# Reading an antibody interface with stefin-2-like

Our starting design is an antibody Fv against stefin-2-like from Xenopus laevis.

Target: MESSLLLGGFSEVQPAANEAEVLEICDKIRPEVEAKIGENFAEFQAIEYRMQVVAGMIYLIKVYTGNGEYLHIEVLSNLEGGGLELLKYERGKSRDDLLRP

Starting design: VH: EVQLQESGPSLVKPSQTLSLTCSVTGDSVTSRYWSWIRKFPGNKLEYMGYINRYGDTYYHPSLKSRISITRDTSKNQYYLQLNSVTTEDTATYYCASASRSVWGAGTTVTVSS VL: DIVLTQSPATLSVTPGDSVSLSCRASQSVDMKLHWYQQKSHESPRLLIKYVLLKMSGIPSRFSGSGSGTDFTLSINSVETEDFGMYFCQQKYGGPYTFGGGTKLEIK

Backbone model:
Amino acid sequence: MESSLLLGGFSEVQPAANEAEVLEICDKIRPEVEAKIGENFAEFQAIEYRMQVVAGMIYLIKVYTGNGEYLHIEVLSNLEGGGLELLKYERGKSRDDLLRP
Amino acid sequence: EVQLQESGPSLVKPSQTLSLTCSVTGDSVTSRYWSWIRKFPGNKLEYMGYINRYGDTYYHPSLKSRISITRDTSKNQYYLQLNSVTTEDTATYYCASASRSVWGAGTTVTVSS
Amino acid sequence: DIVLTQSPATLSVTPGDSVSLSCRASQSVDMKLHWYQQKSHESPRLLIKYVLLKMSGIPSRFSGSGSGTDFTLSINSVETEDFGMYFCQQKYGGPYTFGGGTKLEIK
């Protein structure tokens, strides 16, 4: 029955295009990502994502930063609407690298 | 506290353009994604589209040829334009935030000659 | 378009009853299924997003369940303030669509 439960598992990968909530999260977390990496990116476009229902939402997002470089970021979105926390990041990714928790 | 209020005409003639305004208070119109949603007679809801903080838009495919969502950052407002209306566009129109589900009270627009 | 079918169309209950409202999708919408309440003369109110996540301020008597194509909104011990329309919405595939609604009314 674990395979039918939404809690505790990440969704399938989905395109970020036209996903208002995901795009808004990506825009909002960008300054924190840039600060922690120590770099201002020319681009910061969410490409695809997976999400997990917790006491809030966890998003695992593939972000294009220009020059063929991608990030994988993990963002906690709190229940209280707009509270975001960057949980972790990985840089040096390619378009085809899989989003893994 | 974020509040949204729709304004515009309650009666529009067929073939004209429906223009509605959503006034945003308690937040900047550039801080979030903002949506338009309408409710037809008979309780059918339709998601019309959104505008993001950069002015980029997404539109329901069936409306794409007739709809425009824009904003004015100095007035803290965003707008709906729906061209070439017919009686089938008679509905209550709501503005709403995309991510926090804050809604305006709605404005009923009747399309009638 | 992804069609959401809500049943029953109307539920007539006495306060204190527990109810379940069904939403069935014409294809899988994964977990991107949301529930709204609309009381008479009010705007819609998001109750639950992503099947399970209750919005702030939503009473504990509301809960969601389901996955894929079959979803349920449950209300334990209906209170008089709960009467009104309930809609499901999918945001899995464009265009985003709503169900036809279930009217919860006093018996």

All structures and binding outcomes here come from computation, not measurement. Numbering is sequential along each chain, and residues not marked heavy or light belong to the target.

The heavy chain lies against a target helix: heavy Y33 hydrogen-bonds to D27 and E24, while heavy Y50 rests on N18 and A20. The light chain reaches the strands, with light Y50 on M51 and M57 and light L53 on G56 and loop residue L79. Light K32 and light K49 form salt bridges with E19 and E21, respectively. This design is our first lead.

## Trial 1

Q: What is the binding outcome of heavy S31Y + heavy Y54R + heavy S99K + light Y92Q?

A: A predicted reduction. The small heavy-chain serines only graze E24, while heavy Y54 lies on D27 and light Y92 on Q14. The variant has no reliable pose, so we cannot tell which substitution hurts.

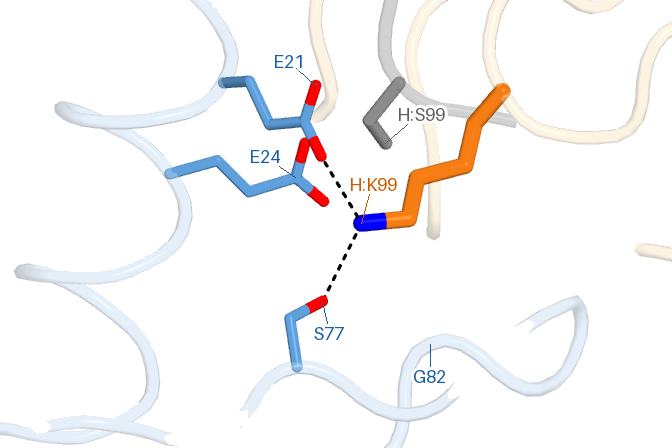
Heavy S99K near E21 and E24, with the old side chain gray, the new one orange and target residues blue. Throughout, dashed lines are the polar contacts of just the one model drawn; only those that persist from model to model count as bonds in the text.

## Trial 2

Q: How does heavy Y54F + heavy S99T + light L53F + light Y96R alter recognition of the target?

A: Predicted recognition worsens. The substitutions enlarge light L53, beside G56 and L79, and replace light Y96, which hydrogen-bonds to the N18 backbone. The variant's placement is too uncertain to reveal a cause.

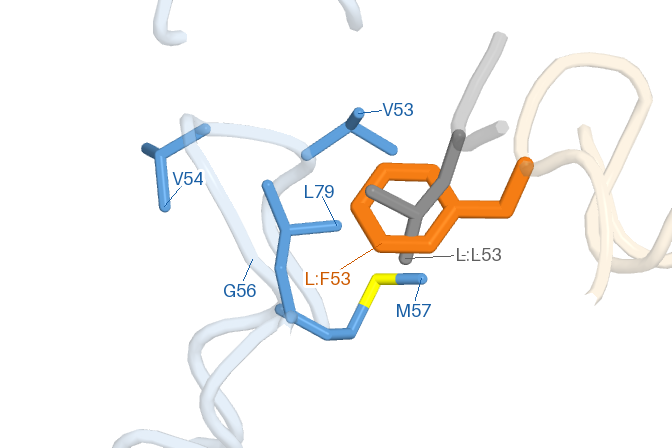
Light L53F beside V53, G56, M57 and L79.

## Trial 3

Q: Is heavy R32N + heavy Y54R + light L53R + light Y96T likely to harm binding?

A: Yes, it is predicted to be harmful. Arginine at light 53 puts charge where leucine makes nonpolar contact, a possible cost. With no dependable pose and several substitutions, that remains a guess.

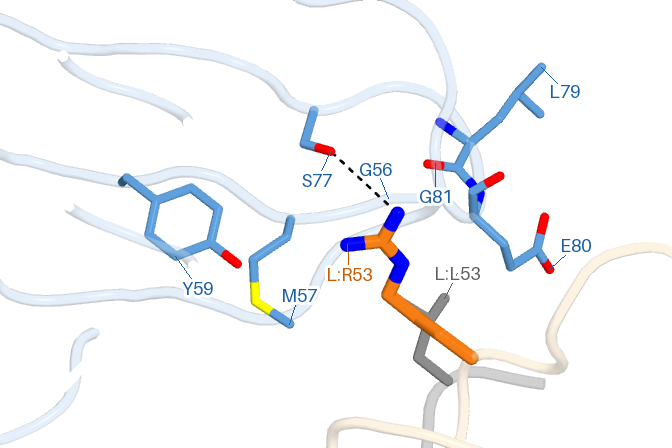
Light L53R near G56, M57 and L79.

## Trial 4

Q: Does heavy Y54R + light K32L leave affinity intact?

A: More than intact: predicted affinity rises greatly, and this becomes the current lead. In CDR-H2, heavy R54 turns simple contact with D27 into a salt bridge. In CDR-L1, light L32 gives up lysine's bonds to E19 and Y49 and sits against Q14 and M51, while light K91 takes over pairing with E19.

Leucine plausibly suits the greasy methionine, and arginine the acidic helix. Neither substitution is tested alone, and heavy Y54R also appears in the weaker variants above, so the credit stays with the pair.

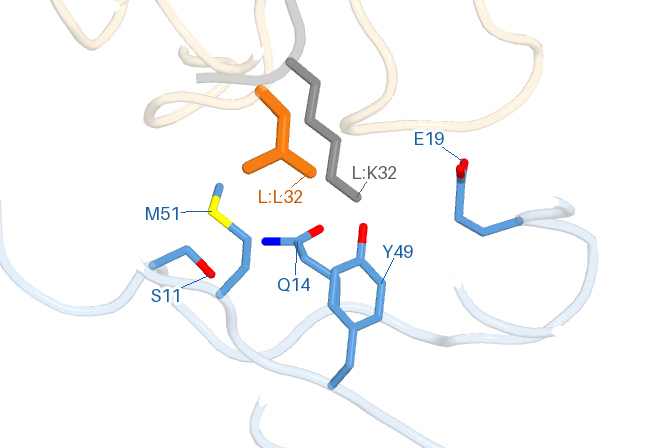
Light K32L among Q14, E19, Y49 and M51.

## Trial 5

Q: Does the light Y96L variant bind more tightly than the current lead?

A: No, about as tightly in the prediction. This CDR-L3 tyrosine now hydrogen-bonds to E19, whereas leucine makes no lasting contact. Heavy R100 also loses a salt bridge to E21, though heavy S99 gains contact there. The tyrosine looks dispensable, but the lead is unchanged.

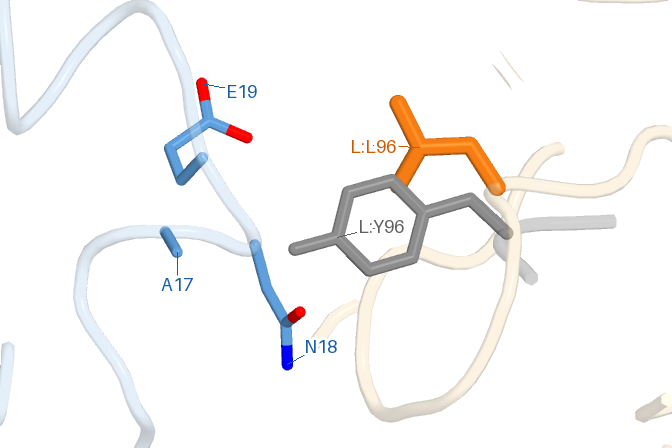
Light Y96L near A17, N18 and E19.

## Trial 6

Q: Tighter or looser binding after light Y50L?

A: Much looser, as modelled. The CDR-L2 tyrosine covers M51 and M57, and with leucine no trustworthy pose emerges. This substitution comes alone, so the position clearly matters. Methionines pack well against aromatic rings, and leucine probably cannot supply that broad face.

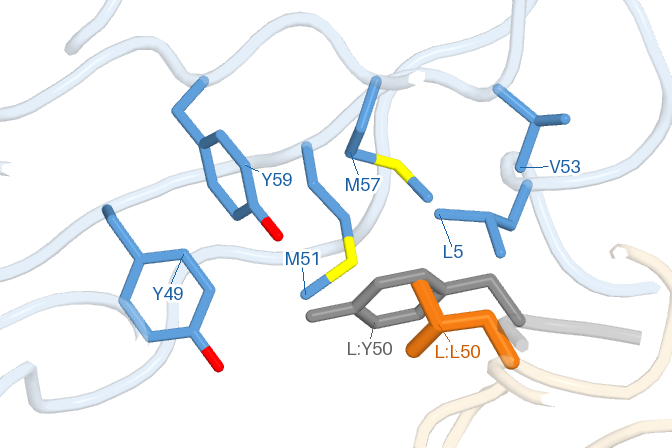
Light Y50L facing M51, M57 and Y59.

## Trial 7

Q: What happens to binding with heavy R32W + heavy Y50E?

A: A large predicted reduction. Heavy R32 only brushes E24, but heavy Y50 lies on N18 and A20. Glutamate trades that ring for negative charge near an acidic helix, a plausible penalty. The pose is unresolved, however, and the tryptophan may share the blame.

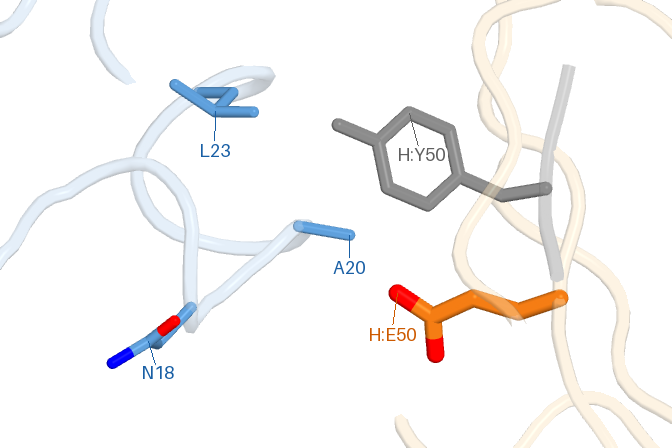
Heavy Y50E near N18, A20 and L23.

## Trial 8

Q: How does heavy S101K + light L53D change recognition?

A: Predicted recognition worsens sharply. In the current lead, heavy S101 touches E80, and light L53 nestles among V53, G56, M57 and L79. Burying aspartate in that nonpolar patch should be costly, though no clear pose confirms it and the lysine's effect is unknown.

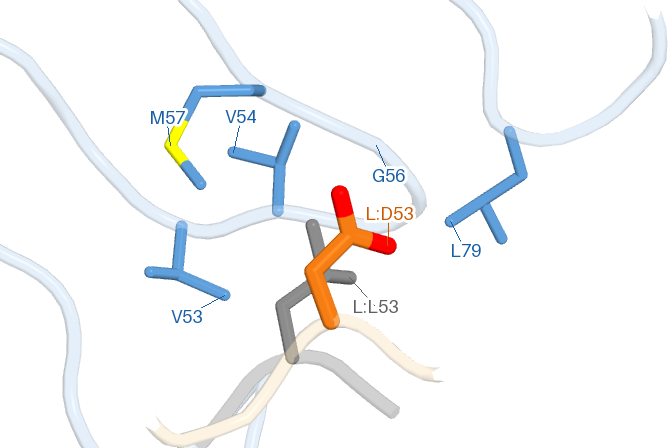
Light L53D among V53, G56, M57 and L79.

## Trial 9

Q: Is light D30S + light L53Q likely to be harmful?

A: Yes, the prediction is much worse. Light D30 touches S11 and hydrogen-bonds to the E12 backbone, despite their like charges. Glutamine makes light 53 polar, and the variant cannot be placed reliably. Every replacement of light L53, even phenylalanine, accompanies a loss, suggesting that shape matters alongside hydrophobicity, though none is tested alone.

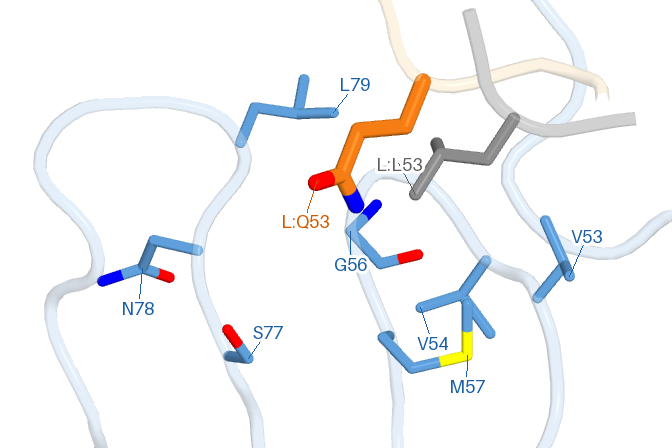
Light L53Q near V53, M57 and L79.

## Trial 10

Q: Does affinity survive heavy S31R + heavy S101Q + light Y50L + light L52Y?

A: No, predicted affinity drops steeply. Light L52 normally touches L7, and the heavy-chain serines sit near E24, K28 and E80. There is no credible new pose, but removing the light Y50 ring is damaging alone and could account for this result.

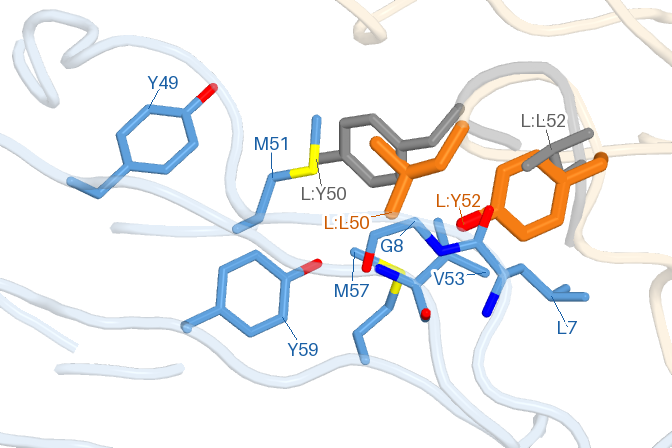
Light Y50L + light L52Y near L7, M51 and M57, with the variant laid onto the earlier design's pose.

## Trial 11

Q: Does the heavy Y50W variant bind more tightly than the current lead?

A: Yes, it is predicted to, and it becomes the current lead. Tryptophan keeps tyrosine's contacts with N18 and A20, extends to L23 and hydrogen-bonds to the N18 backbone. Heavy Y33 loses a bond to the L23 backbone, but the larger ring's coverage of the helix probably outweighs that.

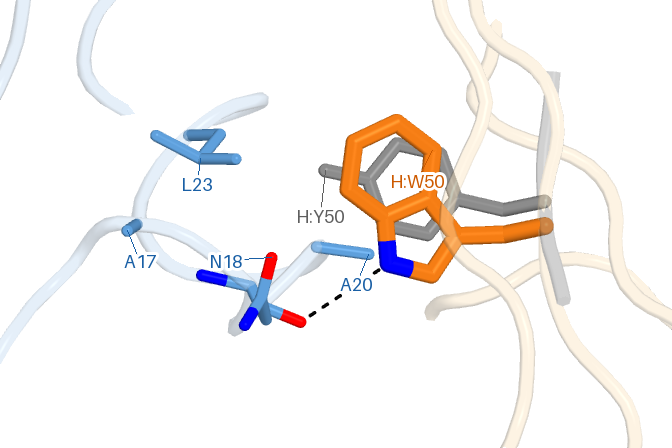
Heavy Y50W against N18, A20 and L23.

## Trial 12

Q: Tighter or looser after light M31I + light Y92F?

A: Neither, by the prediction. Light I31 settles against S11 and M51, where methionine only skims M51. Light F92 stays on Q14 but lacks the hydroxyl that bonds to E12. Gain and loss may cancel, and the current lead stands.

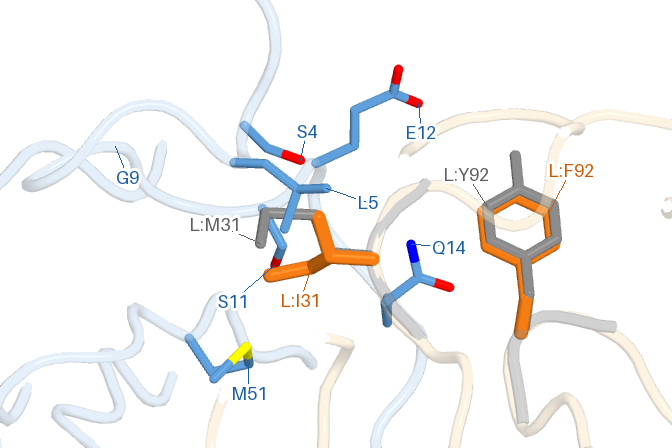
Light M31I + light Y92F near S11, E12, Q14 and M51.

## Trial 13

Q: What is the binding outcome of heavy R32H + heavy R53M + heavy S99F + heavy R100H?

A: No meaningful predicted shift. Replacing marginal contacts, heavy H32 hydrogen-bonds to E24 and K28, heavy M53 meets D27 and K28, and heavy F99 covers E21, E24, I25 and G81. But the salt bridges from heavy R100 to E21 and light K91 to E19 disappear, perhaps offsetting the gains. We keep the current lead.

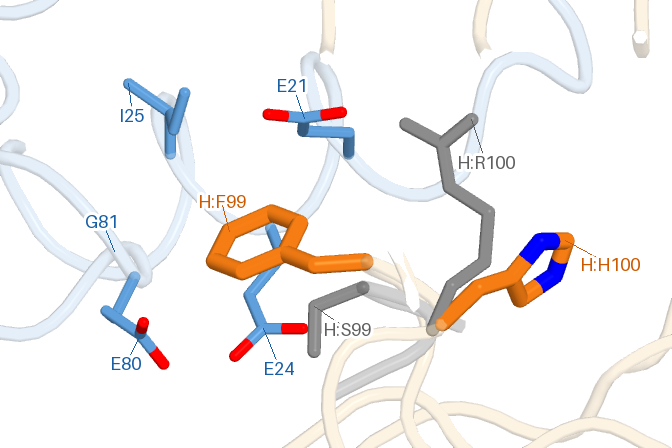
Heavy S99F + heavy R100H near E21, E24 and I25.

## Trial 14

Q: How does heavy N52S alter recognition?

A: Predicted recognition is essentially unchanged, and so is the lead. Neither side chain holds onto the target. Elsewhere, light S56 gains a hydrogen bond to E80 and heavy R54 loses its bridge to D27, so that bridge may not be essential.

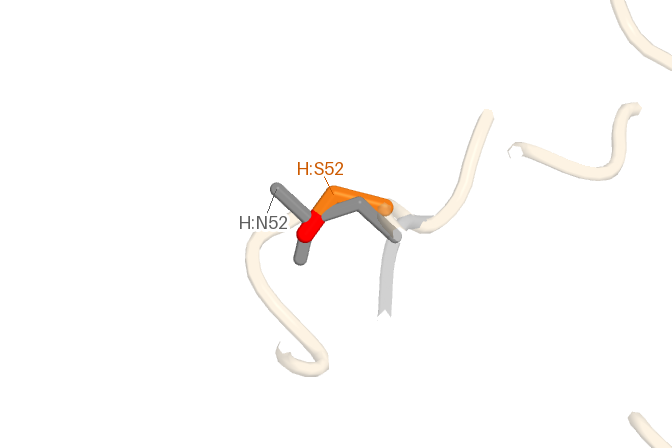
Heavy N52S, with no target residue close enough to draw.

## Trial 15

Q: Is heavy R32H + heavy R53N + light K54L + light Y96S likely to harm binding?

A: No, it is predicted to help, and it becomes the current lead. Heavy H32 again bonds to E24 and K28, which suits a side chain able to donate and accept hydrogen bonds. Heavy N53 and light L54 stay peripheral, and light S96 gives up the bond to E19.

Heavy W50 and heavy Y58 leave N18, while heavy A98 gains A20, light Y50 gains Y59 and light M55 gains L79. The histidine also appears in a neutral variant, so we cannot credit it alone.

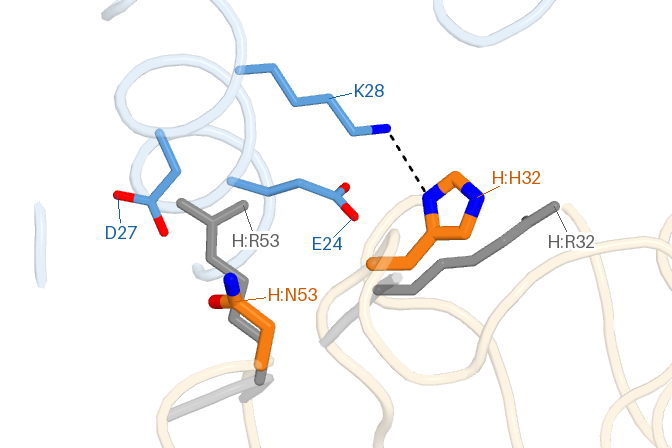
Heavy R32H + heavy R53N near E24, D27 and K28.

## What this target wants

The best design comes from trial 15, with a confidently modelled interface and far better predicted binding than the start. It carries heavy R32H + Y50W + R53N + Y54R and light K32L + K54L + Y96S.

Final design: VH: EVQLQESGPSLVKPSQTLSLTCSVTGDSVTSHYWSWIRKFPGNKLEYMGWINNRGDTYYHPSLKSRISITRDTSKNQYYLQLNSVTTEDTATYYCASASRSVWGAGTTVTVSS VL: DIVLTQSPATLSVTPGDSVSLSCRASQSVDMLLHWYQQKSHESPRLLIKYVLLLMSGIPSRFSGSGSGTDFTLSINSVETEDFGMYFCQQKYGGPSTFGGGTKLEIK

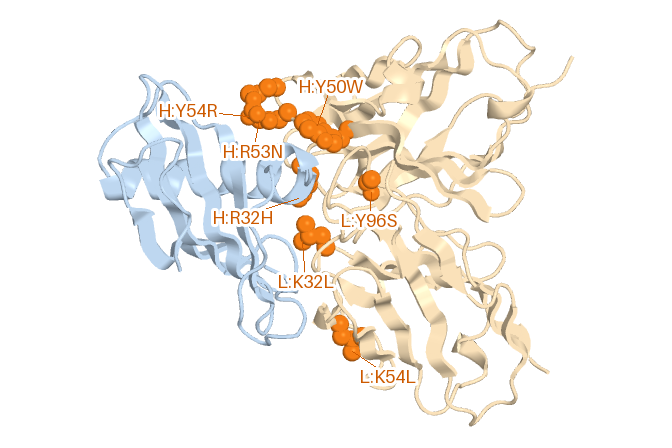
The final complex, target pale blue and binder pale orange, with side chains that differ from the start as orange spheres.

On the strands and adjoining loops, the predictions favor nonpolar cover: tyrosine at light 50 over M51 and M57, leucine at light 53 among V53, M57 and L79, and leucine at light 32 beside M51.

On the helix, they favor tryptophan at heavy 50 over A20 and L23, with hydrogen-bonding rings at heavy 32 and 33 along E24, D27 and K28. Positive side chains meet the acids: light K91 at E19, heavy R100 and light K49 at E21, and heavy R54 at D27. Light 96 and heavy 52 appear more forgiving.

The predictions argue most directly against replacing the light Y50 ring with leucine. Less certainly, they warn against charge, polarity or extra bulk at light 53, and against an acid at heavy 50.